Interviewer: The target is the coenzyme Q-binding protein COQ10 START domain-containing protein from Campylobacterales: MKTFEKTTMIRCSVEELFDFHLDIENLKKITPSNIKVEILNEKFEAKEGEILKIRSSKFFVSTNWEVEIKKIQKPNILIDKALKSPFKFWEHTHTFAKKGNQCELKDIIKYELPFGFLNPILEFFFEKELLSIFSYRHKKTKELITNSLKIVTFEE

The starting minibinder is: VSLDPDELERLIRRLRYLKAAIKAGGFDDPEVLEAADKLIDKAEEVAENEDRDEEEEEEDFEELMRLLYILLRLLNRAAQ

Predicted structure:
């Protein structure tokens, strides 16, 4: 069992950051361009027990995921867990916490690869891949939240 | 992405161990062994070039990933 963690501070409210992550269309916007994400659900409502079905593609290799929303504790916690994935275990926790005038975005992924003695080789690559993906995600989330705030502030 | 030479040397040792285990296990598939060699060779090349900028490190990592995917696909096929 391996744990990945990435933390970023964003100047926004906890509610804004939480709501951003509740909208599954934002997943596509924050995914690096070399990874294609298709949402397979015809209708999806973000609630506990709902299953998100997605196809993720890189290097012309596609993997299918079925991810259950395990916990929604608005506005601070969102947990999802893979029911179907290329991993033996995959659980993704988002936490959103107010830190002064900023919000702390933390992504925590617990995962296990299914390949036994190959796992140390694969973990080298996958840990770096996760860092790359989540560095991009945090950067893009920060950009999109900041742009959204500029649009809304005209009411001042 | 950071491709630290010490991490790459540990990866190379593990890949060489994997290649030896494939041979010892009687799965002497030439395509699997060649794919393992290509990945090892690339990792050695990257480990010897410490002057890479950030863009070059990303390109090297993506190539290492591509070679890994080829190896995994061939290993999966051999296990059927």
């Amino acid at each position: 069992m391996k744990t990945f963690e990435k933390t970023t501070m964003i100047r926004c409210s906890v509610e804004e950051l939480f709501d951003f992550h509740l909208d599954i269309e934002n997943l596509k916007k924050i995914t690096p361009s070399n990874i294609k994400v298709e949402i397979l659900n015809e209708k999806f409502e973000a609630k506990e027990g709902e299953i998100l079905k997605i196809r993720s593609s890189k290097f012309f290799v596609s993997t299918n995921w079925e991810v259950e929303i395990k916990k929604i504790q608005k506005p601070n916690i969102l947990i999802d867990k893979a029911l179907k994935s290329p991993f033996k275990f995959w659980e993704h926790t988002h936490t959103f916490a107010k830190k002064g005038n900023q919000c702390e975005l933390k992504d925590i992924i617990k995962y296990e690869l299914p390949f036994g003695f190959l796992n140390p080789i694969l973990e080298f690559f996958f840990e770096k891949e996760l860092l790359s993906i989540f560095s991009y995600r945090h950067k893009k989330t920060k950009e999109l939240i900041t742009n959204s705030l500029k649009i809304v502030t005209f009411e001042e | 992405v950071s491709l630290d030479p010490d991490e790459l040397e540990r990866l190379i040792r593990r890949l060489r161990y994997l290649k030896a285990a494939i041979k010892a296990g009687g799965f002497d598939d030439p395509e699997v062994l060649e794919a393992a060699d290509k990945l090892i060779d690339k990792a050695e090349e990257v480990a010897e070039n410490e002057d890479r900028d950030e863009e070059e490190e990303e390109e090297d990592f993506e190539e290492l990933m591509r070679l890994l995917y080829i190896l995994l696909r061939l290993l999966n096929r051999a296990a059927q």

Designer: All structures and binding effects here come from computation, not measurement.

Interviewer: What does Arg66Glu do in the binder's third helix?

Designer: It is predicted to be helpful and joins the baseline. Arg66 only grazes the target's Phe59, whereas glutamate rests against it. Removing a positive charge near the target's Lys58 may also help.

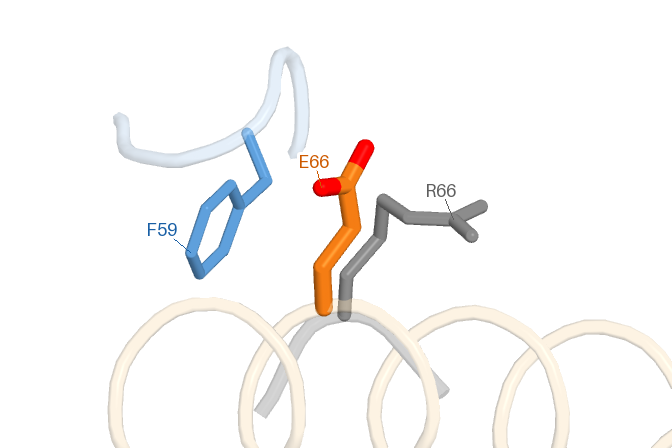
Arg66Glu beside target Phe59, with the old side chain gray, the new one orange and target residues blue. Only one of the repeated predictions is pictured each time, with dashes for its possible hydrogen bonds; the text goes by what most predictions agree on, which may be fewer bonds.

Interviewer: And Arg14His, in the first helix?

Designer: Predicted affinity is about unchanged, so arginine stays. Both side chains lie against the target's Pro120 and Ile121, and a new contact between binder Leu8 and target Phe124 brings no evident benefit.

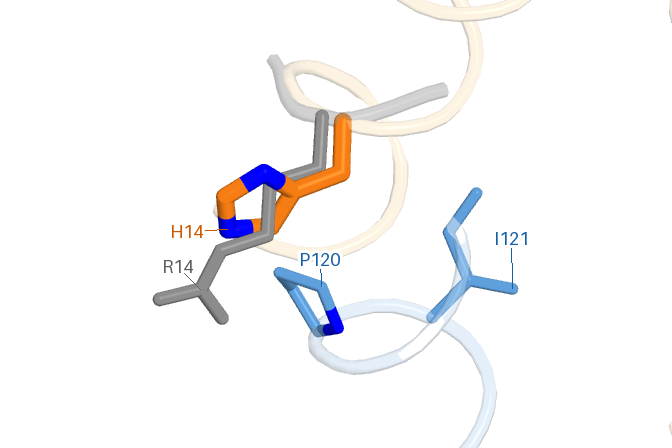
Arg14His beside target Pro120 and Ile121.

Interviewer: What about Ile22Phe + Leu64Met + Ile70Thr + Asn76Ala?

Designer: A predicted gain, and all four enter the baseline. Phe22 reaches the target's Phe117, which isoleucine does not, while Met64 keeps leucine's contact with target Phe125, now joined by binder Leu39. Positions 70 and 76 stay off the interface. The aromatic pairing may explain the gain, but no mutation is isolated.

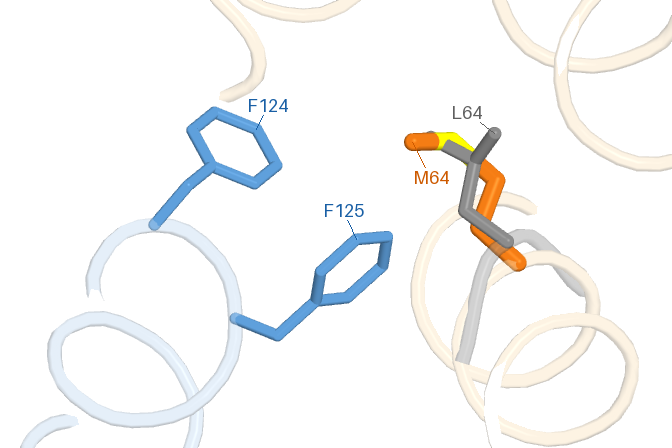
Leu64Met beside target Phe124 and Phe125.

Interviewer: How does Val1Glu + Arg14Glu + Leu18Met + Met64Gln fare?

Designer: It ranks far worse. The binder's first two residues lose the target's Lys128, position 14 loses target Pro120, and position 18 loses target Phe117. Gln64 still meets target Phe125, though a polar amide probably suits that ring poorly.

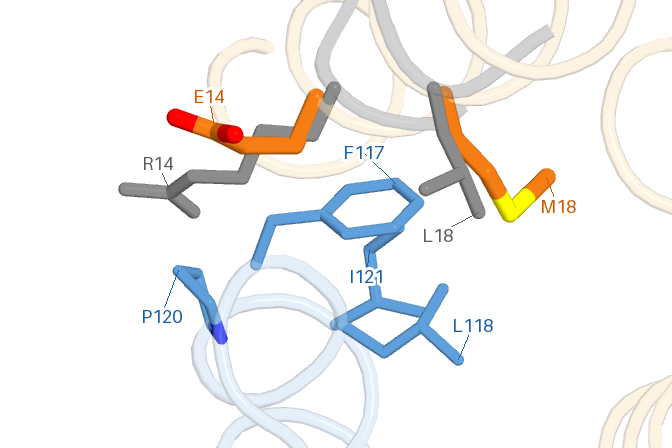
Leu18Met and Arg14Glu beside target Phe117, Leu118, Pro120 and Ile121.

Interviewer: And Val1Ala + Leu3Ile + Arg14Glu + Glu58Arg?

Designer: Predicted affinity falls sharply. The binder's opening loop loosens from the target's Lys128, and Arg58 lacks glutamate's hydrogen bond to target Ser132. Glu14 keeps arginine's partners, so the contacts leave its role unclear.

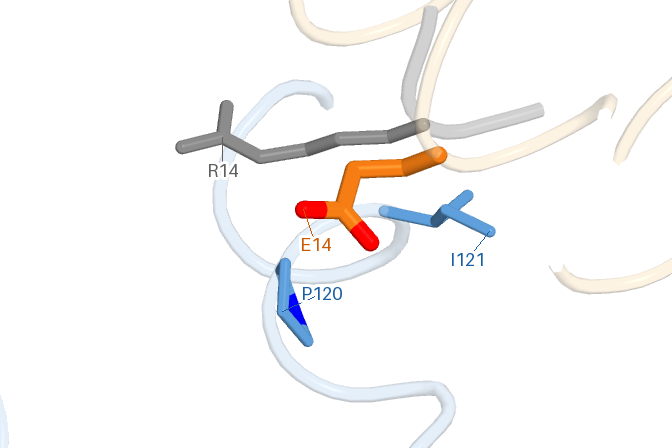
Arg14Glu beside target Pro120 and Ile121.

Interviewer: What comes of Arg14Gly + Leu18Tyr + Glu62Arg + Leu68Trp?

Designer: A large predicted loss. Gly14 has no side chain to cover the target's Pro120, and Tyr18 leaves a hydrophobic patch for target Asn119. Arg62 forfeits a salt bridge to target Lys58 and a hydrogen bond to target Asn34. Trp68 adds target Ile121 to its partners, evidently without compensating.

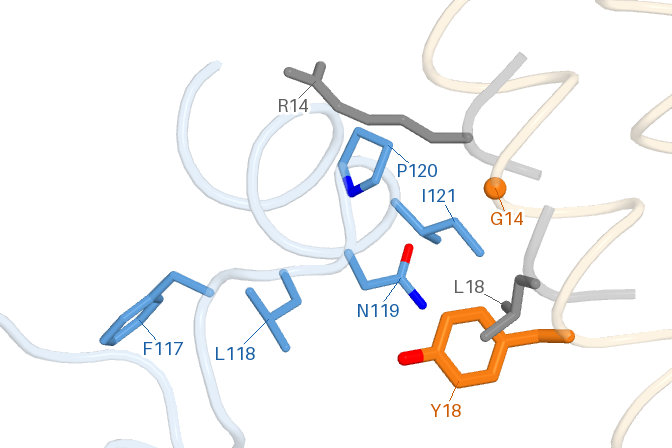
Leu18Tyr and Arg14Gly beside target Phe117 through Ile121.

Interviewer: What does Tyr69Trp do alone?

Designer: It is predicted to be harmful. Tyrosine lies against the target's Lys58, Phe59 and Val61, while tryptophan holds none of them, and the hydrogen bonds to target Asn34 and Ser132 disappear too. The larger ring may not fit there.

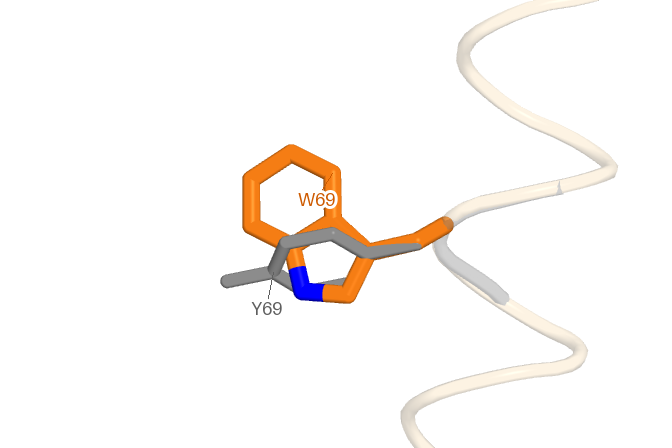
Tyr69Trp, with the old binder laid onto the new pose.

Interviewer: And Arg14Tyr + Leu18Met + Glu66Trp + Tyr69Ile?

Designer: This step ranks worse. Tyr14 hydrogen-bonds to the backbone of target Phe117, Trp66 adds target Phe60, and Met18 keeps leucine's partners. But Ile69 loses tyrosine's contacts, and the same two hydrogen bonds vanish. Since larger and smaller replacements both disengage, tyrosine's particular shape may matter.

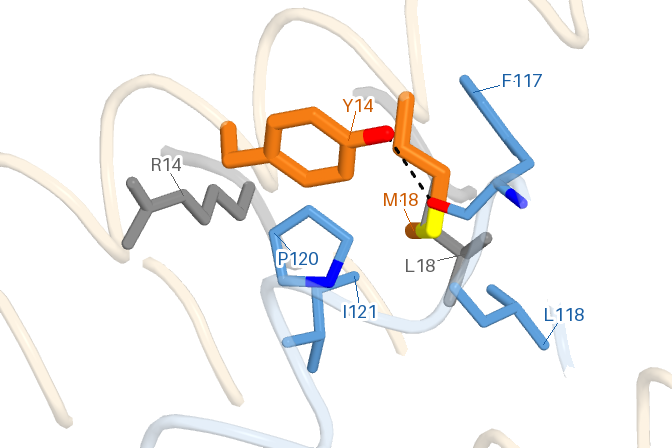
Leu18Met and Arg14Tyr beside target Phe117, Leu118, Pro120 and Ile121.

Interviewer: How about Leu15Ile + Glu58Asn + Met64Ala + Glu66Arg?

Designer: Predicted affinity falls steeply. The binder shifts, taking its Leu11 off the target's Phe125 and its Arg14 off target Pro120 and Ile121. Asn58 loses the bond to target Ser132. The other mutated positions keep their partners, though Arg66 reverses an earlier gain.

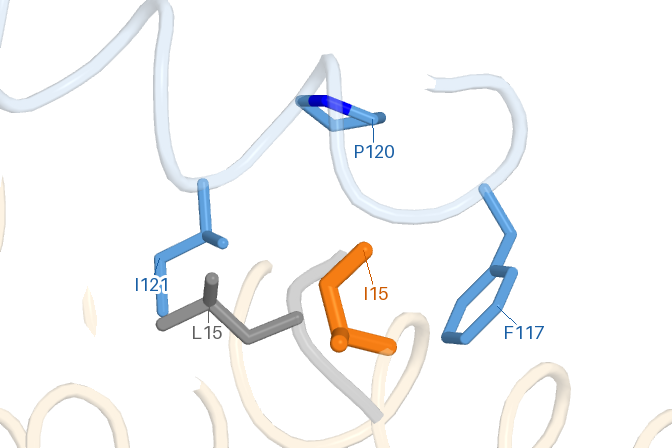
Leu15Ile beside target Phe117, Pro120 and Ile121, with the old binder laid onto the new pose.

Interviewer: What happens with Leu11Lys + Leu15Ile + Glu62Arg + Met64Val?

Designer: It ranks far worse, and the binder cannot be placed reliably, so the new contacts are unknown. Plausibly, lysine is unwelcome among the target's hydrophobic Ile121, Phe124 and Phe125, and Arg62 repels target Lys58.

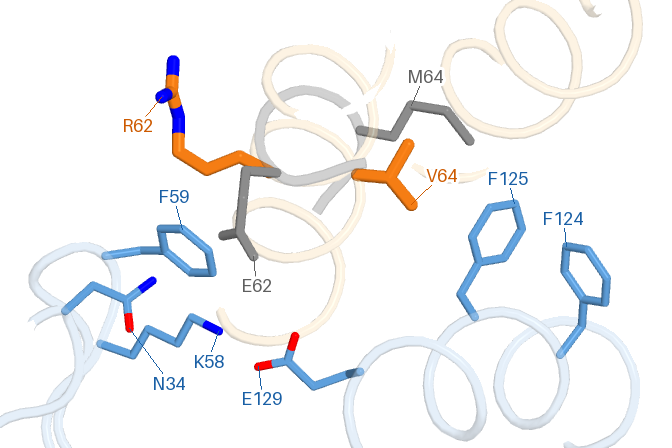
Glu62Arg and Met64Val with target Asn34, Lys58, Phe125 and Glu129.

Interviewer: And Leu15Ser + Phe61Gly + Tyr69Ala + Leu75Thr?

Designer: A heavy predicted loss, with the binding arrangement uncertain. In the baseline, Leu15 covers target Ile121, Phe61 spans target Phe125, Lys128 and Glu129, and Tyr69 meets the region around target Phe59. Shrinking all three probably removes too much nonpolar surface.

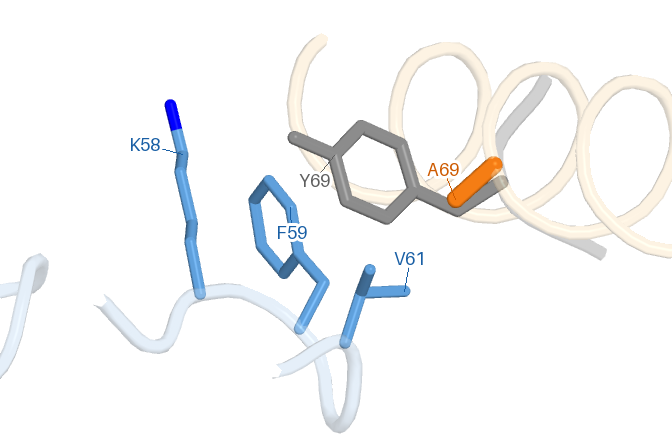
Tyr69Ala with target Lys58, Phe59 and Val61.

Interviewer: What of Leu11Pro + Glu58Thr + Phe61Tyr + Leu68Ile?

Designer: That is predicted to be very harmful, and no dependable complex emerges. The binder's Leu11, Phe61 and Leu68 all contact target Phe125 in the baseline, so their replacements may spoil that fit. Proline may also distort the first helix.

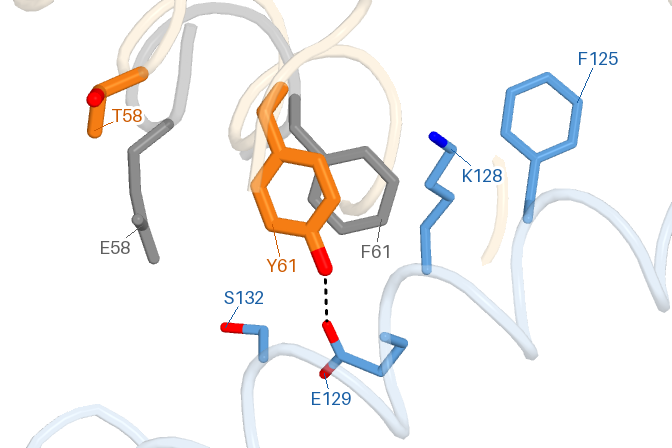
Phe61Tyr and Glu58Thr with target Phe125, Lys128, Glu129 and Ser132.

Interviewer: And Leu11Ile + Leu18Ile + Glu62Met + Leu72Ala?

Designer: Predicted affinity falls a long way, leaving the binder's position unresolved. Methionine cannot form the salt bridge to target Lys58, and alanine may not reach target Leu122. Isoleucine branches closer to the backbone than leucine, which could upset the fit around target Ile121.

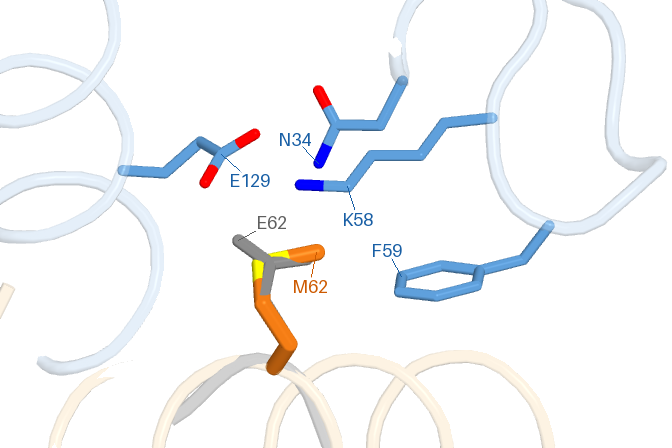
Glu62Met with target Asn34, Lys58, Phe59 and Glu129, the variant laid onto the earlier design's pose.

Interviewer: What does Leu18Gln do by itself?

Designer: It ranks far worse. Glutamine still touches the target's Phe117, Leu118 and Ile121, so the likely cost is burying a polar amide among hydrophobic groups. Farther away, binder Val1 and Leu3 also let go of target Lys128.

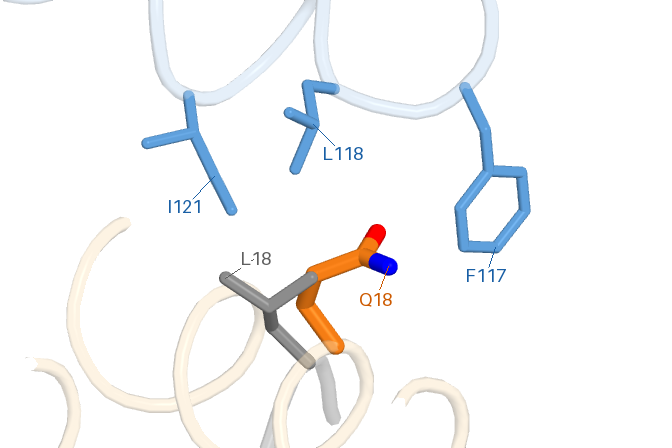
Leu18Gln beside target Phe117, Leu118 and Ile121.

Interviewer: How does Arg14His + Ala21Glu + Leu71Trp + Arg73Val fare?

Designer: Predicted affinity rises, making this the baseline. Trp71 reaches the target's Leu118, where leucine has no lasting contact. His14 keeps arginine's partners, Glu21 stays off the interface, and Val73, like arginine, only brushes target Val61. Since Arg14His alone is neutral in an earlier step, Trp71 is a plausible contributor, though it is not isolated.

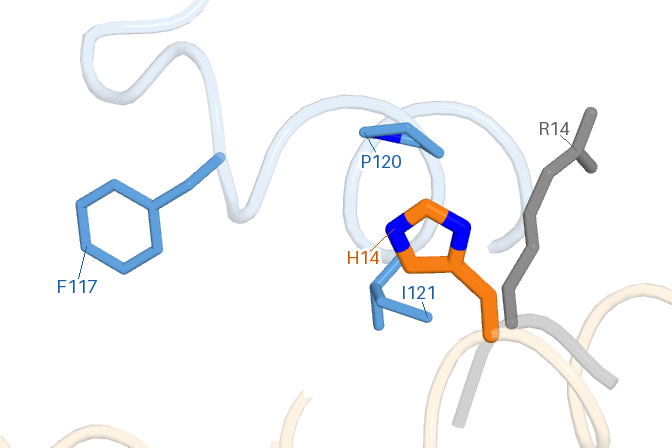
Arg14His beside target Phe117, Pro120 and Ile121.

Interviewer: And His14Val + Leu15Tyr + Met65Phe + Leu72Glu?

Designer: A large predicted loss, without a trustworthy placement. Rigid rings may crowd the places where Leu15 meets target Ile121 and Met65 bridges target Phe59, Phe125 and Glu129. Glu72 would also bring charge near target Leu118 and Leu122.

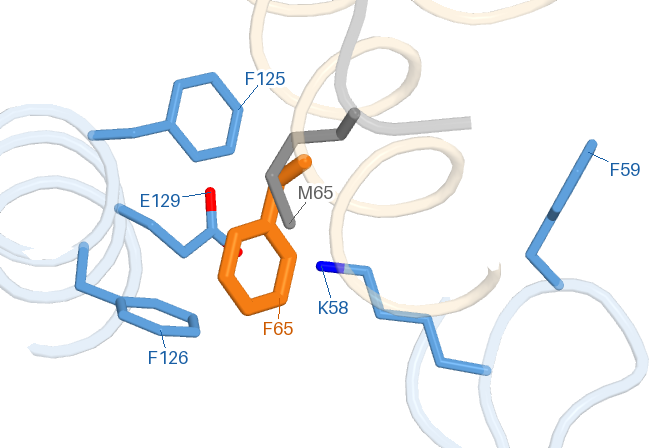
Met65Phe with target Lys58, Phe59, Phe125, Phe126 and Glu129.

Interviewer: What about Leu3Arg + Leu11Ile + Phe61Tyr + Leu72Met?

Designer: It ranks far worse, and how it docks is unclear. Arg3 may repel the target's Lys128, which leucine rests against, while Ile11 and Tyr61 may disturb the fit around target Phe125.

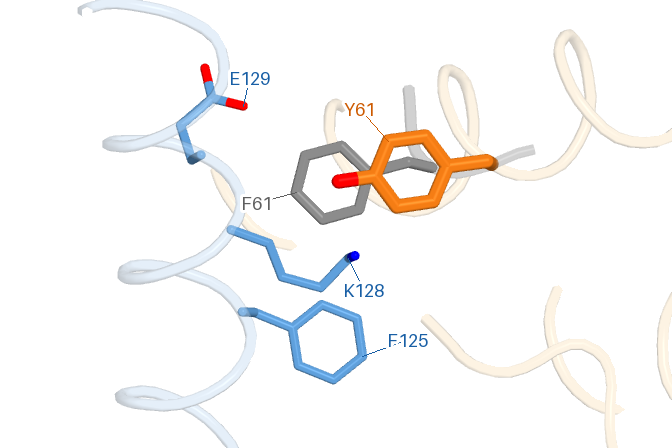
Phe61Tyr with target Phe125, Lys128 and Glu129.

Interviewer: Which design ranks best overall?

Designer: The one carrying Arg14His + Ala21Glu + Ile22Phe + Leu64Met + Arg66Glu + Ile70Thr + Leu71Trp + Arg73Val + Asn76Ala. It ranks far better than the start, with a confidently predicted interface: VSLDPDELERLIRHLRYLKAEFKAGGFDDPEVLEAADKLIDKAEEVAENEDRDEEEEEEDFEEMMELLYTWLVLLARAAQ

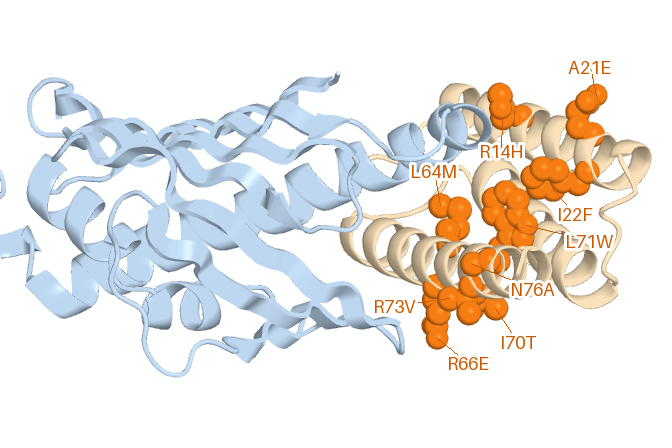
The final complex, with the target pale blue, the binder pale orange and side chains that differ from the start as orange spheres.

Interviewer: What does this target want from a binder?

Designer: The predictions favor hydrophobic cover for the target's helical face from Phe117 to Phe125. The binder supplies it with leucines at 11, 15, 18 and 68, Phe61, and methionines at 64 and 65. Its Phe22 and Trp71 extend that cover, though each arrives with other mutations.

Around the target's Lys58 and Phe59, the predictions favor binder Glu62, Glu66 and Tyr69. The target's Lys128 is held by the binder's nonpolar opening loop and a salt bridge from its Glu7.

Single mutations argue most directly against polar glutamine at 18, tryptophan at 69 and arginine at 66. Combined steps also suggest avoiding positive charge at 62, and charging, shrinking or reshaping the central hydrophobic side chains.